# Designing an antibody Fv against an archaeal thioredoxin-like protein

The target is a thioredoxin-like fold domain-containing protein from Archaea: MPPTEIKLVKELGYERIECTCGMAVLSKDPTPEITATVKKIAVEEGAKFSIIDTSVHPEVIKKYNIRELPAVIIGKNTYSIDENILRSAIRKEKA

The starting Fv, numbered sequentially along each chain: VH: EVQLVESGGGLVQPGGSLRLSCAASGFTIKYQSMHWVRQAPGQGLEWVAYISLSRGSTSYADSVKGRFTISADTSKNTAYLQMNSLRAEDTAVYYCARAVIISDPDSPEEPLSYWGQGTLVTVSS VL: DIQMTQSPSSLSASVGDRVTITCRASQSIGDNLAWYQQKPGKAPKLLIYSADTLNSGVPSRFSGSRSGTDFTLTISSLQPEDFATYYCQQFDDSSPGLTFGQGTKVEIK

Backbone model:
Amino acid sequence: MPPTEIKLVKELGYERIECTCGMAVLSKDPTPEITATVKKIAVEEGAKFSIIDTSVHPEVIKKYNIRELPAVIIGKNTYSIDENILRSAIRKEKA
Amino acid sequence: EVQLVESGGGLVQPGGSLRLSCAASGFTIKYQSMHWVRQAPGQGLEWVAYISLSRGSTSYADSVKGRFTISADTSKNTAYLQMNSLRAEDTAVYYCARAVIISDPDSPEEPLSYWGQGTLVTVSS
Amino acid sequence: DIQMTQSPSSLSASVGDRVTITCRASQSIGDNLAWYQQKPGKAPKLLIYSADTLNSGVPSRFSGSRSGTDFTLTISSLQPEDFATYYCQQFDDSSPGLTFGQGTKVEIK
């Protein structure tokens, strides 16, 4: 059985860093507490976790009809952040 | 732990004003849709208004439009309901609630996953 | 506008009974319906969303189903803590706001 995947969709920020090599641009998570919460839920429910950065993949918003960010993709649906709803949605998807 | 605590209810004369507060803890209201729902004594639930800061939108039931204003202050993590031109039929317990936005390809739904304890507003002469 | 007709308005039942509560929508709303439980003096509690999905922590004796525009909440074996008022709610944005059914009070027989 393929593992259930949940994907946290958010816009990541970027930080410019000066170094001896010039300028570098690094991805920065503006809401790491949300990421930690969703990842914890995924681990506890036995699901794979990944992040989709909408600044890299803006097409995902239209594809999943995402109305608000951050959002979690589980199956064909997206969810705003709610622990009980995410757990029940993951369990339903695994069934 | 998610908690919502309403305050600001009380006794007011018809035509008066009150501001209700909904203090949130355990989450940030900036990323959630917040609703007010009221219940008159012995009656059913009536949706009143919502605010979504991330969508930048508000909406009101027809029965309160023009008289009530929903707002939020992210620095205090608190939603508000300003109630003006109050009438006897506005007498109710007012609940604040946090919705979950669930989207499929066609249409969304917003079940109210967490509720406060409610605050009583009595409008009487 | 979408009208929700919830029935019955009240019922009496004994512990262990199977209880069925119905909401009918005046037009198609897909699976966009939730069920809530409210005990006296308390706020409502979300039981079911998306017509048939149990919220986490809700006992498995509760179930929801849809047939067309008819939605059913079933309690398979009523327990003492289930005596409460139950509400459905629809989410279609074609009319003002989010609409609740009028409620069903489940009382001890």
């Amino acid at each position: 059985m393929p593992p259930t995947e949940i994907k946290l969709v958010k816009e990541l920020g970027y930080e410019r860093i000066e170094c001896t090599c010039g300028m570098a641009v690094l991805s920065k998570d503006p809401t790491p507490e949300i990421t930690a919460t969703v990842k914890k839920i995924a681990v506890e429910e036995g699901a794979k976790f990944s992040i989709i950065d909408t600044s890299v993949h803006p097409e995902v918003i239209k594809k999943y009809n995402i109305r608000e960010l951050p959002a979690v993709i589980i199956g064909k649906n997206t969810y705003s952040i709610d622990e009980n709803i995410l757990r029940s949605a993951i369990r339903k998807e695994k069934a | 732990e998610v908690q919502l605590v309403e305050s600001g209810g009380g006794l007011v004369q018809p035509g008066g004003s009150l501001r209700l507060s909904c203090a949130a803890s355990g989450f940030t209201i900036k990323y959630q849709s917040m609703h007010w729902v009221r219940q008159a004594p012995g009656q059913g639930l009536e949706w009143v208004a919502y605010i979504s800061l991330s969508r930048g939108s508000t909406s009101y039931a027809d029965s309160v439009k023009g008289r009530f204003t929903i707002s939020a202050d992210t620095s205090k993590n608190t939603a508000y309901l300003q109630m003006n031109s109050l009438r006897a039929e506005d007498t109710a317990v007012y609940y604040c609630a946090r919705a979950v936005i669930i989207s499929d390809p066609d249409s969304p739904e917003e079940p109210l996953s967490y509720w406060g304890q409610g605050t009583l507003v009595t409008v009487s002469s | 506008d979408i009208q929700m007709t919830q029935s019955p308005s009240s019922l009496s039942a004994s512990v262990g009974d199977r209880v069925t509560i119905t909401c009918r929508a005046s037009q198609s709303i897909g699976d966009n319906l939730a069920w809530y439980q409210q005990k006296p003096g308390k706020a409502p509690k979300l039981l079911i969303y998306s017509a048939d999905t149990l919220n986490s922590g809700v006992p498995s004796r509760f179930s929801g189903s849809r047939s067309g525009t008819d939605f059913t909440l079933t309690i398979s074996s009523l327990q003492p803590e289930d005596f409460a008022t139950y509400y459905c709610q629809q989410f279609d944005d074609s009319s003002p706001g989010l609409t609740f059914g009028q409620g069903t009070k489940v009382e001890i027989k």

All structures and binding outcomes here are computed predictions, not measurements.

## Round 1: VH R55→Y / VL S56→H

Problem: How do two aromatic replacements fare?

Solution: They are predicted to be very harmful. VH Y55 contacts target R67 but gives up arginine's salt bridge to target E68. VL H56 keeps serine's contact with target N84 and adds R87 and R91. The lost charge pair may outweigh these gains, though neither change is tested alone.

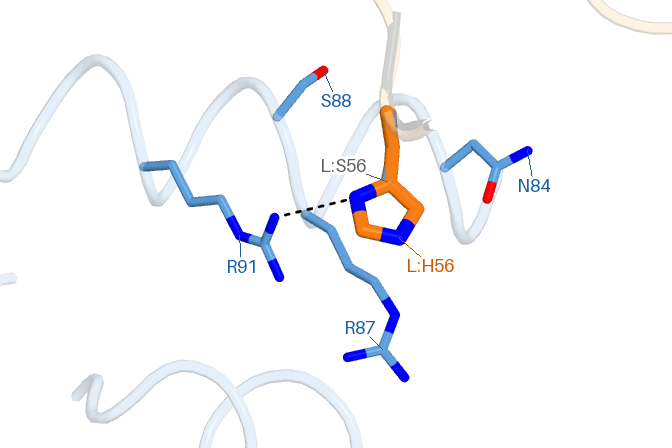
VL S56→H near target N84, R87 and R91, with the old side chain gray, the new one orange and the target blue. The close-ups each come from a single predicted structure, whose polar contacts are dashed; the text follows the consensus of the predictions, so the two can differ.

## Round 2: VH S33→P / VH R55→K

Problem: Can lysine replace arginine, alongside a new proline?

Solution: The pair is predicted to be very harmful, leaving no reliable pose. VH S33 grazed target E68, and VH R55 paired with it. Lysine keeps the charge, so its different geometry or proline's backbone constraint may be responsible.

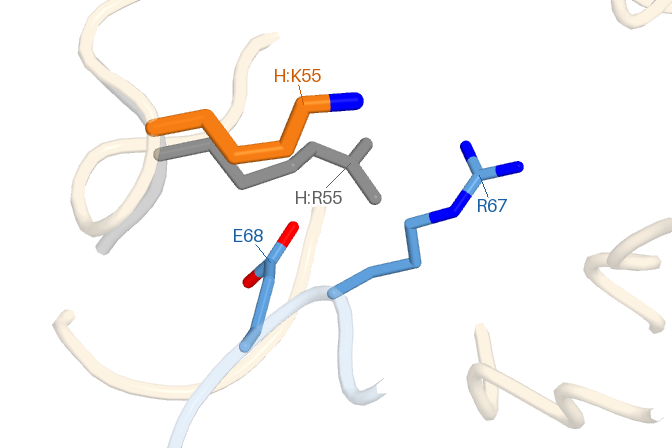
VH R55→K with target R67 and E68.

## Round 3: VH V100→R / VH S113→Y

Problem: What do larger side chains do beside target D82?

Solution: The prediction is strongly harmful, with no dependable placement. VH V100 lay against target D82 and I85, while VH S113 hydrogen-bonded to D82. Arginine could complement that acid, but crowding may prevail.

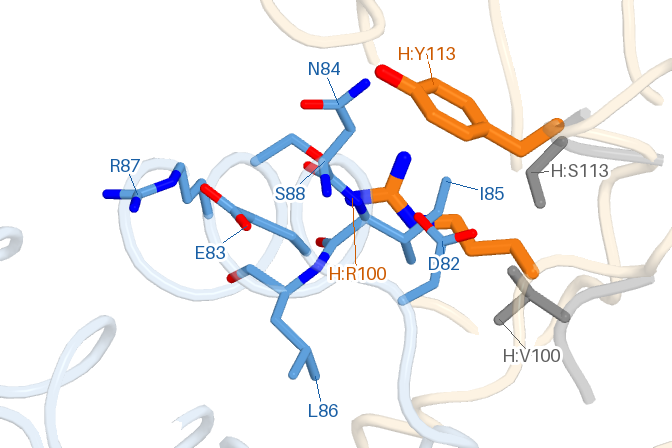
VH V100→R / VH S113→Y overlaid on the current lead's pose, near target D82 and I85.

## Round 4: VH S52→R / VL N55→V

Problem: What follows from adding a positive charge and a hydrophobic group?

Solution: This is predicted to be harmless, without benefit, so the current lead stays. VH R52 trades serine's hydrogen bond to target E68 for simple packing. VL V55 rests against target I85, which asparagine only brushed. Loss and gain may cancel.

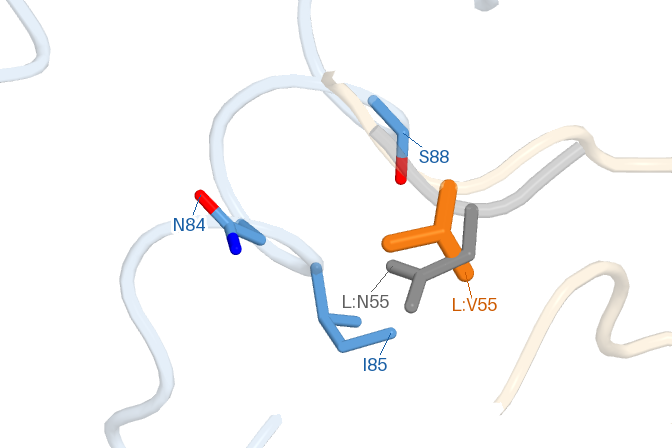
VL N55→V with target N84, I85 and S88.

## Round 5: VL N55→D

Problem: Does an acid suit this position?

Solution: It is predicted to be harmful. Both residues only skim target N84, I85 and S88, so contacts don't explain it. A charge beside hydrophobic I85 may be costly.

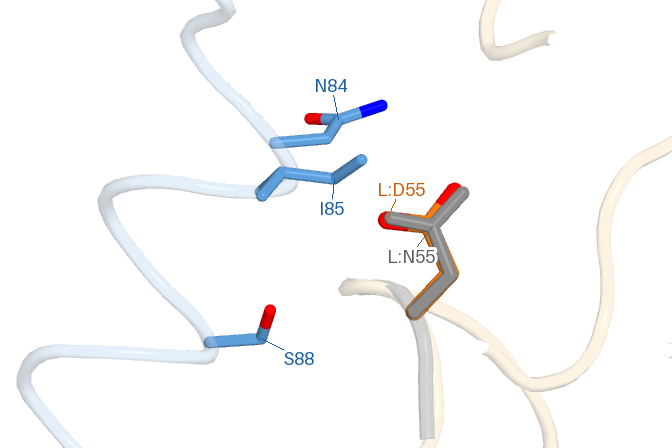
VL N55→D with target N84, I85 and S88.

## Round 6: VH Y31→W / VH I101→Y

Problem: What happens when two contact residues grow?

Solution: A very harmful result is predicted, and the pose becomes uncertain. VH Y31 covered target T31, I34 and P70. VH I101 touched target R67, E68 and S80, bonding to S80 through its backbone. Either larger ring might disturb this fit.

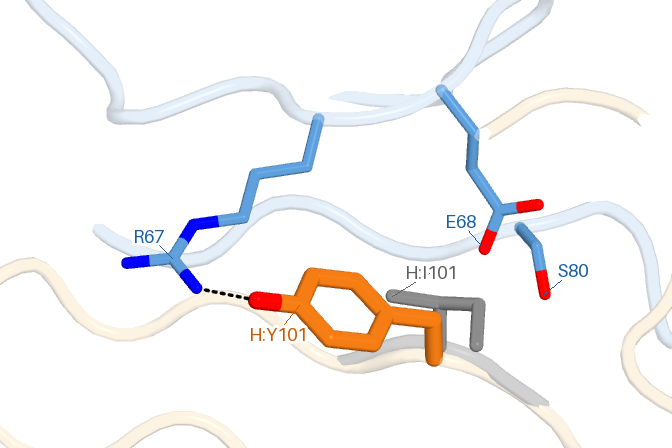
VH I101→Y with target R67, E68 and S80.

## Round 7: VH S52→N / VH D104→Y

Problem: How does the interface take an amide and a ring?

Solution: The changes are predicted to be very harmful, yielding no trustworthy pose. VH S52 hydrogen-bonded to target E68, while VH D104 grazed target N65, K76 and N77. Arginine was tolerated at VH 52, which casts some suspicion on the tyrosine.

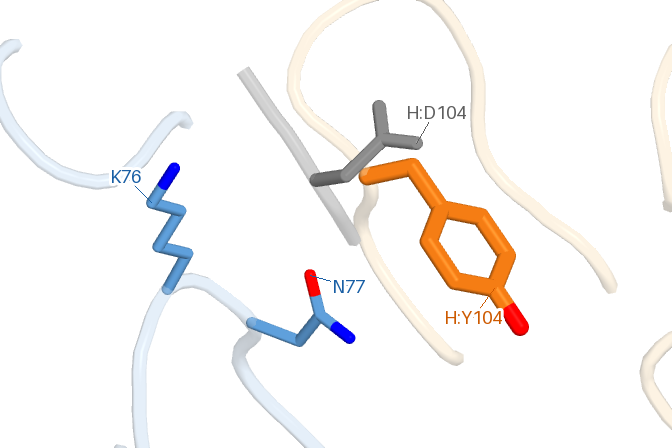
VH D104→Y with target K76 and N77.

## Round 8: VH S103→Y

Problem: Can tyrosine's hydroxyl serve in place of serine's?

Solution: This single change is predicted to be very harmful, and no clear pose emerges. VH S103 bonded to the backbones of target N65 and strand residue T78. Such close pairing probably leaves no room for a ring.

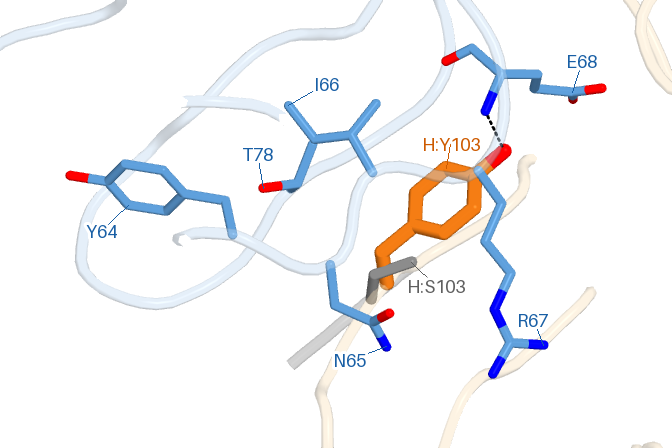
VH S103→Y with target N65, R67 and T78.

## Round 9: VL S56→K

Problem: What does lysine do here?

Solution: It is predicted to be very harmful, with the Fv no longer reliably placed. VL S56 sat against target N84. Nearby target R87 and R91 may repel the added positive charge.

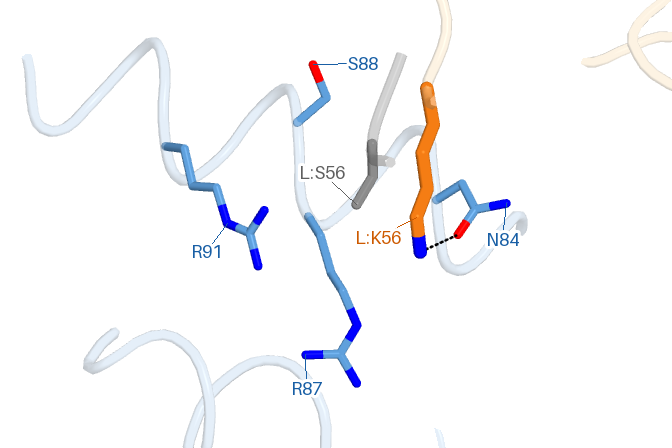
VL S56→K with target N84, R87 and R91.

## Round 10: VH S103→T / VL T53→N

Problem: What comes of two small polar swaps?

Solution: They are predicted to be helpful and become the current lead. VH T103 keeps the backbone pairing with target T78, adds another hydrogen bond to it and touches R67, while losing the N65 bond. VL N53 holds target K92 as threonine did. VL L54 and S56 gain bonds to target S88 and N84 respectively, though VL Y49 loses one to I85. Either swap could carry the gain.

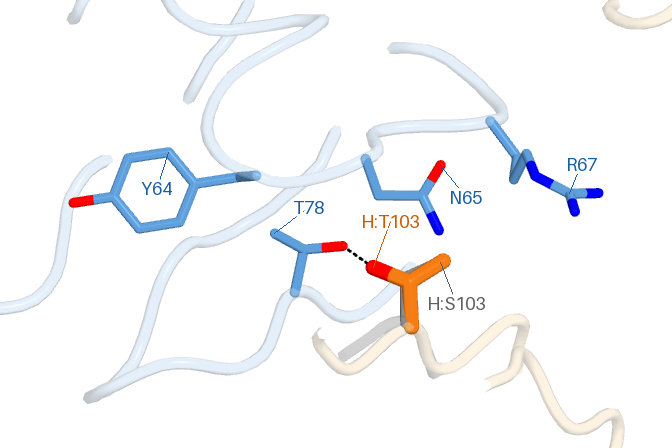
VH S103→T with target N65, R67 and T78.

## Round 11: VH V100→T / VL S56→W

Problem: How do a new hydroxyl and a large ring combine?

Solution: The pair is predicted to be harmless but no better, and is not kept. VH T100 retains valine's packing and adds a hydrogen bond to target D82. VL W56 spreads over target N84, R87 and R91 but loses serine's N84 bond, and VL Y49 releases target S88 and A89. Bulk alone seems unlikely to explain round 9.

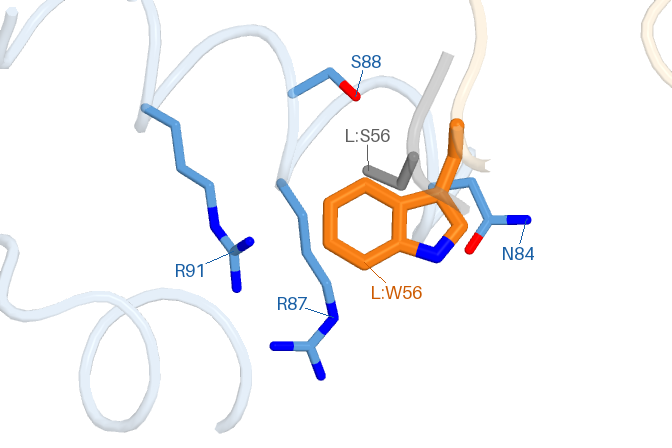
VL S56→W with target N84, R87 and R91.

## Round 12: VH D104→N

Problem: Does charge matter at a residue making so little contact?

Solution: Removing it is predicted to be helpful, and VH N104 joins the current lead. Like aspartate, it only grazes target N65 and N77, now also K76. Contacts don't explain the gain; a neutral amide may be easier to shield from water.

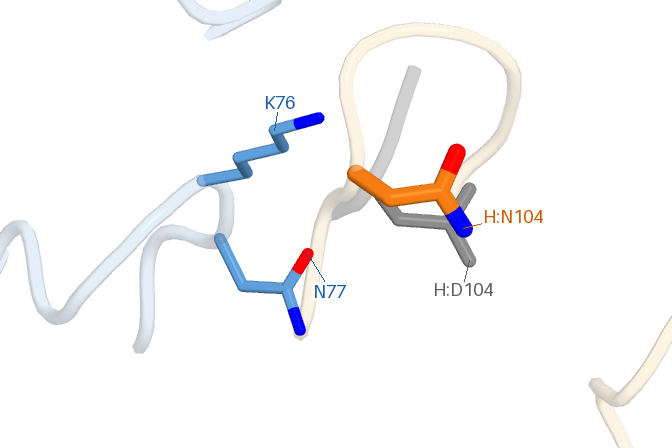
VH D104→N with target K76 and N77.

## Round 13: VH R98→H / VL N53→K

Problem: What if one chain loses an arginine and the other gains a lysine?

Solution: The computed effect is very harmful. VH H98 touches target D82 without arginine's salt bridge. VL K53 loses asparagine's bond to target K92, perhaps through repulsion, and the bridge from VL D52 to K92 also disappears.

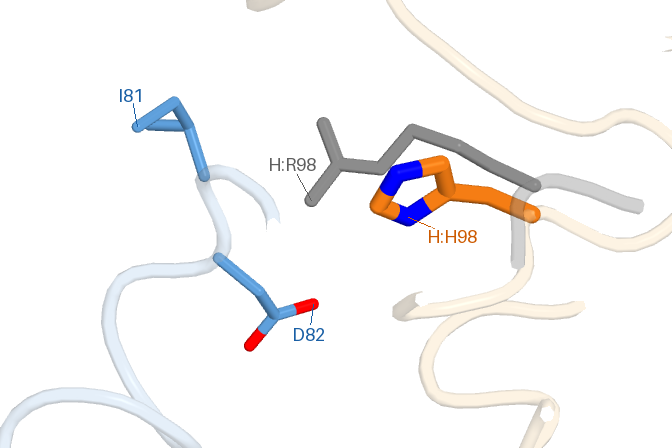
VH R98→H with target I81 and D82.

## Round 14: VH P108→V / VH E110→Q

Problem: What happens when CDR-H3 sheds a proline and an acid?

Solution: The changes are predicted to be helpful, and both enter the current lead. VH V108 lies against target R67 as proline did, and neither residue at VH 110 makes lasting contact. VH T103 and S107 gain hydrogen bonds to target N65, suggesting the loop settles differently.

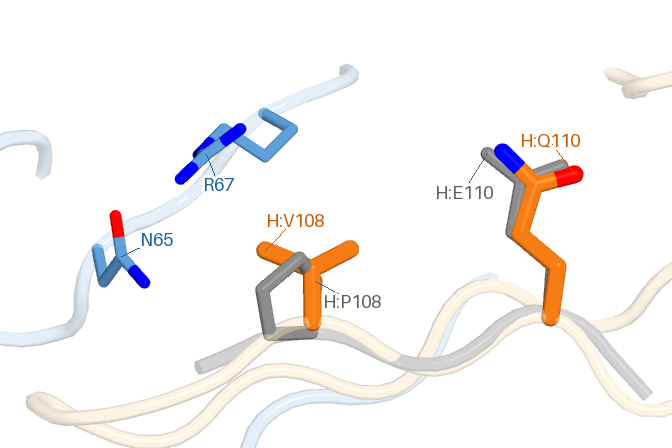
VH P108→V / VH E110→Q with target N65 and R67.

## Round 15: VH Y31→N / VH I101→T

Problem: How do smaller, polar residues fare at these positions?

Solution: They are predicted to be harmless, leaving the current lead in place. VH N31 gives up tyrosine's packing on target T31, I34 and P70. VH T101 keeps the backbone bonds to target S80 and adds a bond to E68, perhaps compensating.

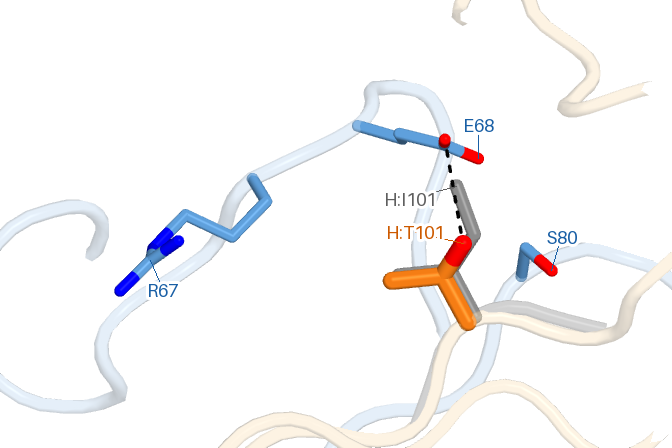
VH I101→T with target E68 and S80.

## Round 16: VH I101→L / VL D52→E

Problem: Do two conservative swaps matter?

Solution: They are predicted to be harmless, with no gain, and are not adopted. VH L101 preserves the contacts with target E68 and S80. VL E52 loses aspartate's salt bridge to target K92, which may therefore be dispensable, although a new bond from VH N104 to target N77 could offset it.

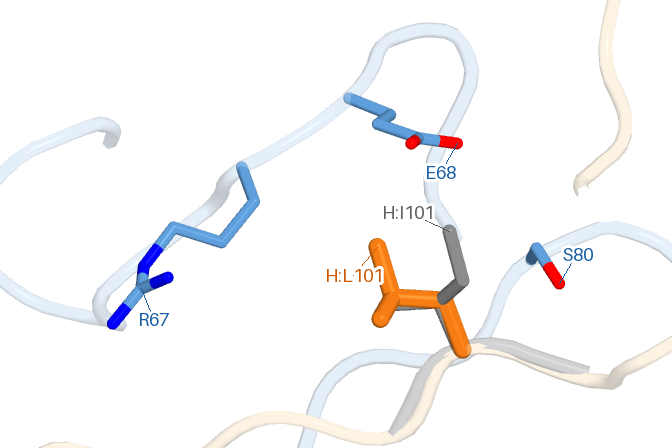
VH I101→L with target E68 and S80.

## Round 17: VH N104→D / VH V108→P

Problem: What does restoring two starting residues do?

Solution: The reversal is predicted to be very harmful. VH P108 still touches target R67, but VH positions 103, 104 and 107 all lose hydrogen bonds to target N65. VH Q110 remains, so it apparently cannot sustain that network alone.

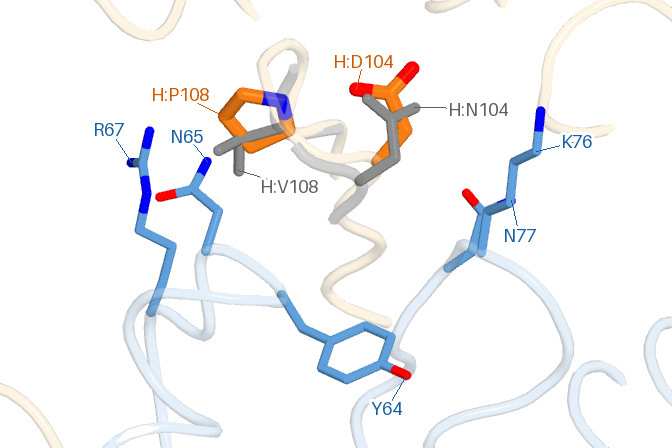
VH N104→D / VH V108→P with target N65, R67 and N77.

## The final design

The best design comes from round 14 and carries VH S103→T / VH D104→N / VH P108→V / VH E110→Q / VL T53→N. It is predicted to bind far better than the start, with a confidently modelled interface.

Its sequence: VH: EVQLVESGGGLVQPGGSLRLSCAASGFTIKYQSMHWVRQAPGQGLEWVAYISLSRGSTSYADSVKGRFTISADTSKNTAYLQMNSLRAEDTAVYYCARAVIITNPDSVEQPLSYWGQGTLVTVSS VL: DIQMTQSPSSLSASVGDRVTITCRASQSIGDNLAWYQQKPGKAPKLLIYSADNLNSGVPSRFSGSRSGTDFTLTISSLQPEDFATYYCQQFDDSSPGLTFGQGTKVEIK

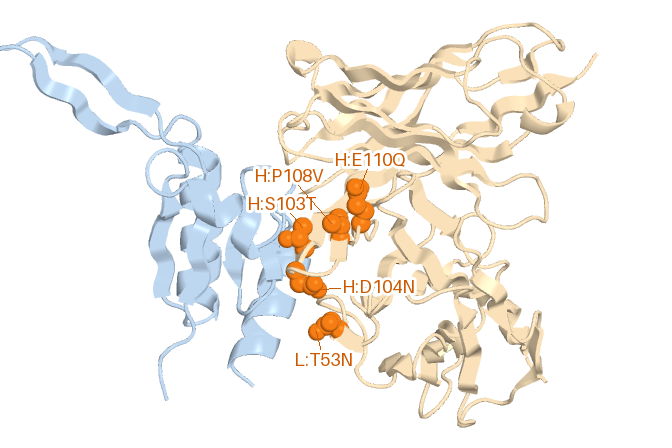
The final complex, with the target pale blue, the binder pale orange and the changed side chains as orange spheres.

## What this target wants

The predictions favor a CDR-H3 whose backbone pairs with target T78 and S80 while bonding to N65. That suggests a non-aromatic residue at VH 101, threonine at VH 103, neutral asparagine at VH 104 and valine at VH 108.

They also favor keeping arginine at VH 55 and VH 98, facing target E68 and D82, with hydroxyls nearby at VH 52, 54 and 113. Along the target helix from N84 to K92, VL Y49 provides packing, and neutral polar residues at VL 53 and 56 provide hydrogen bonds.

The clearest things to avoid, each predicted to be harmful alone, are tyrosine at VH 103, aspartate at VL 55 and lysine at VL 56. Paired changes also caution against large side chains at VH 100, 101, 104 and 113, and against a positive charge facing target K92.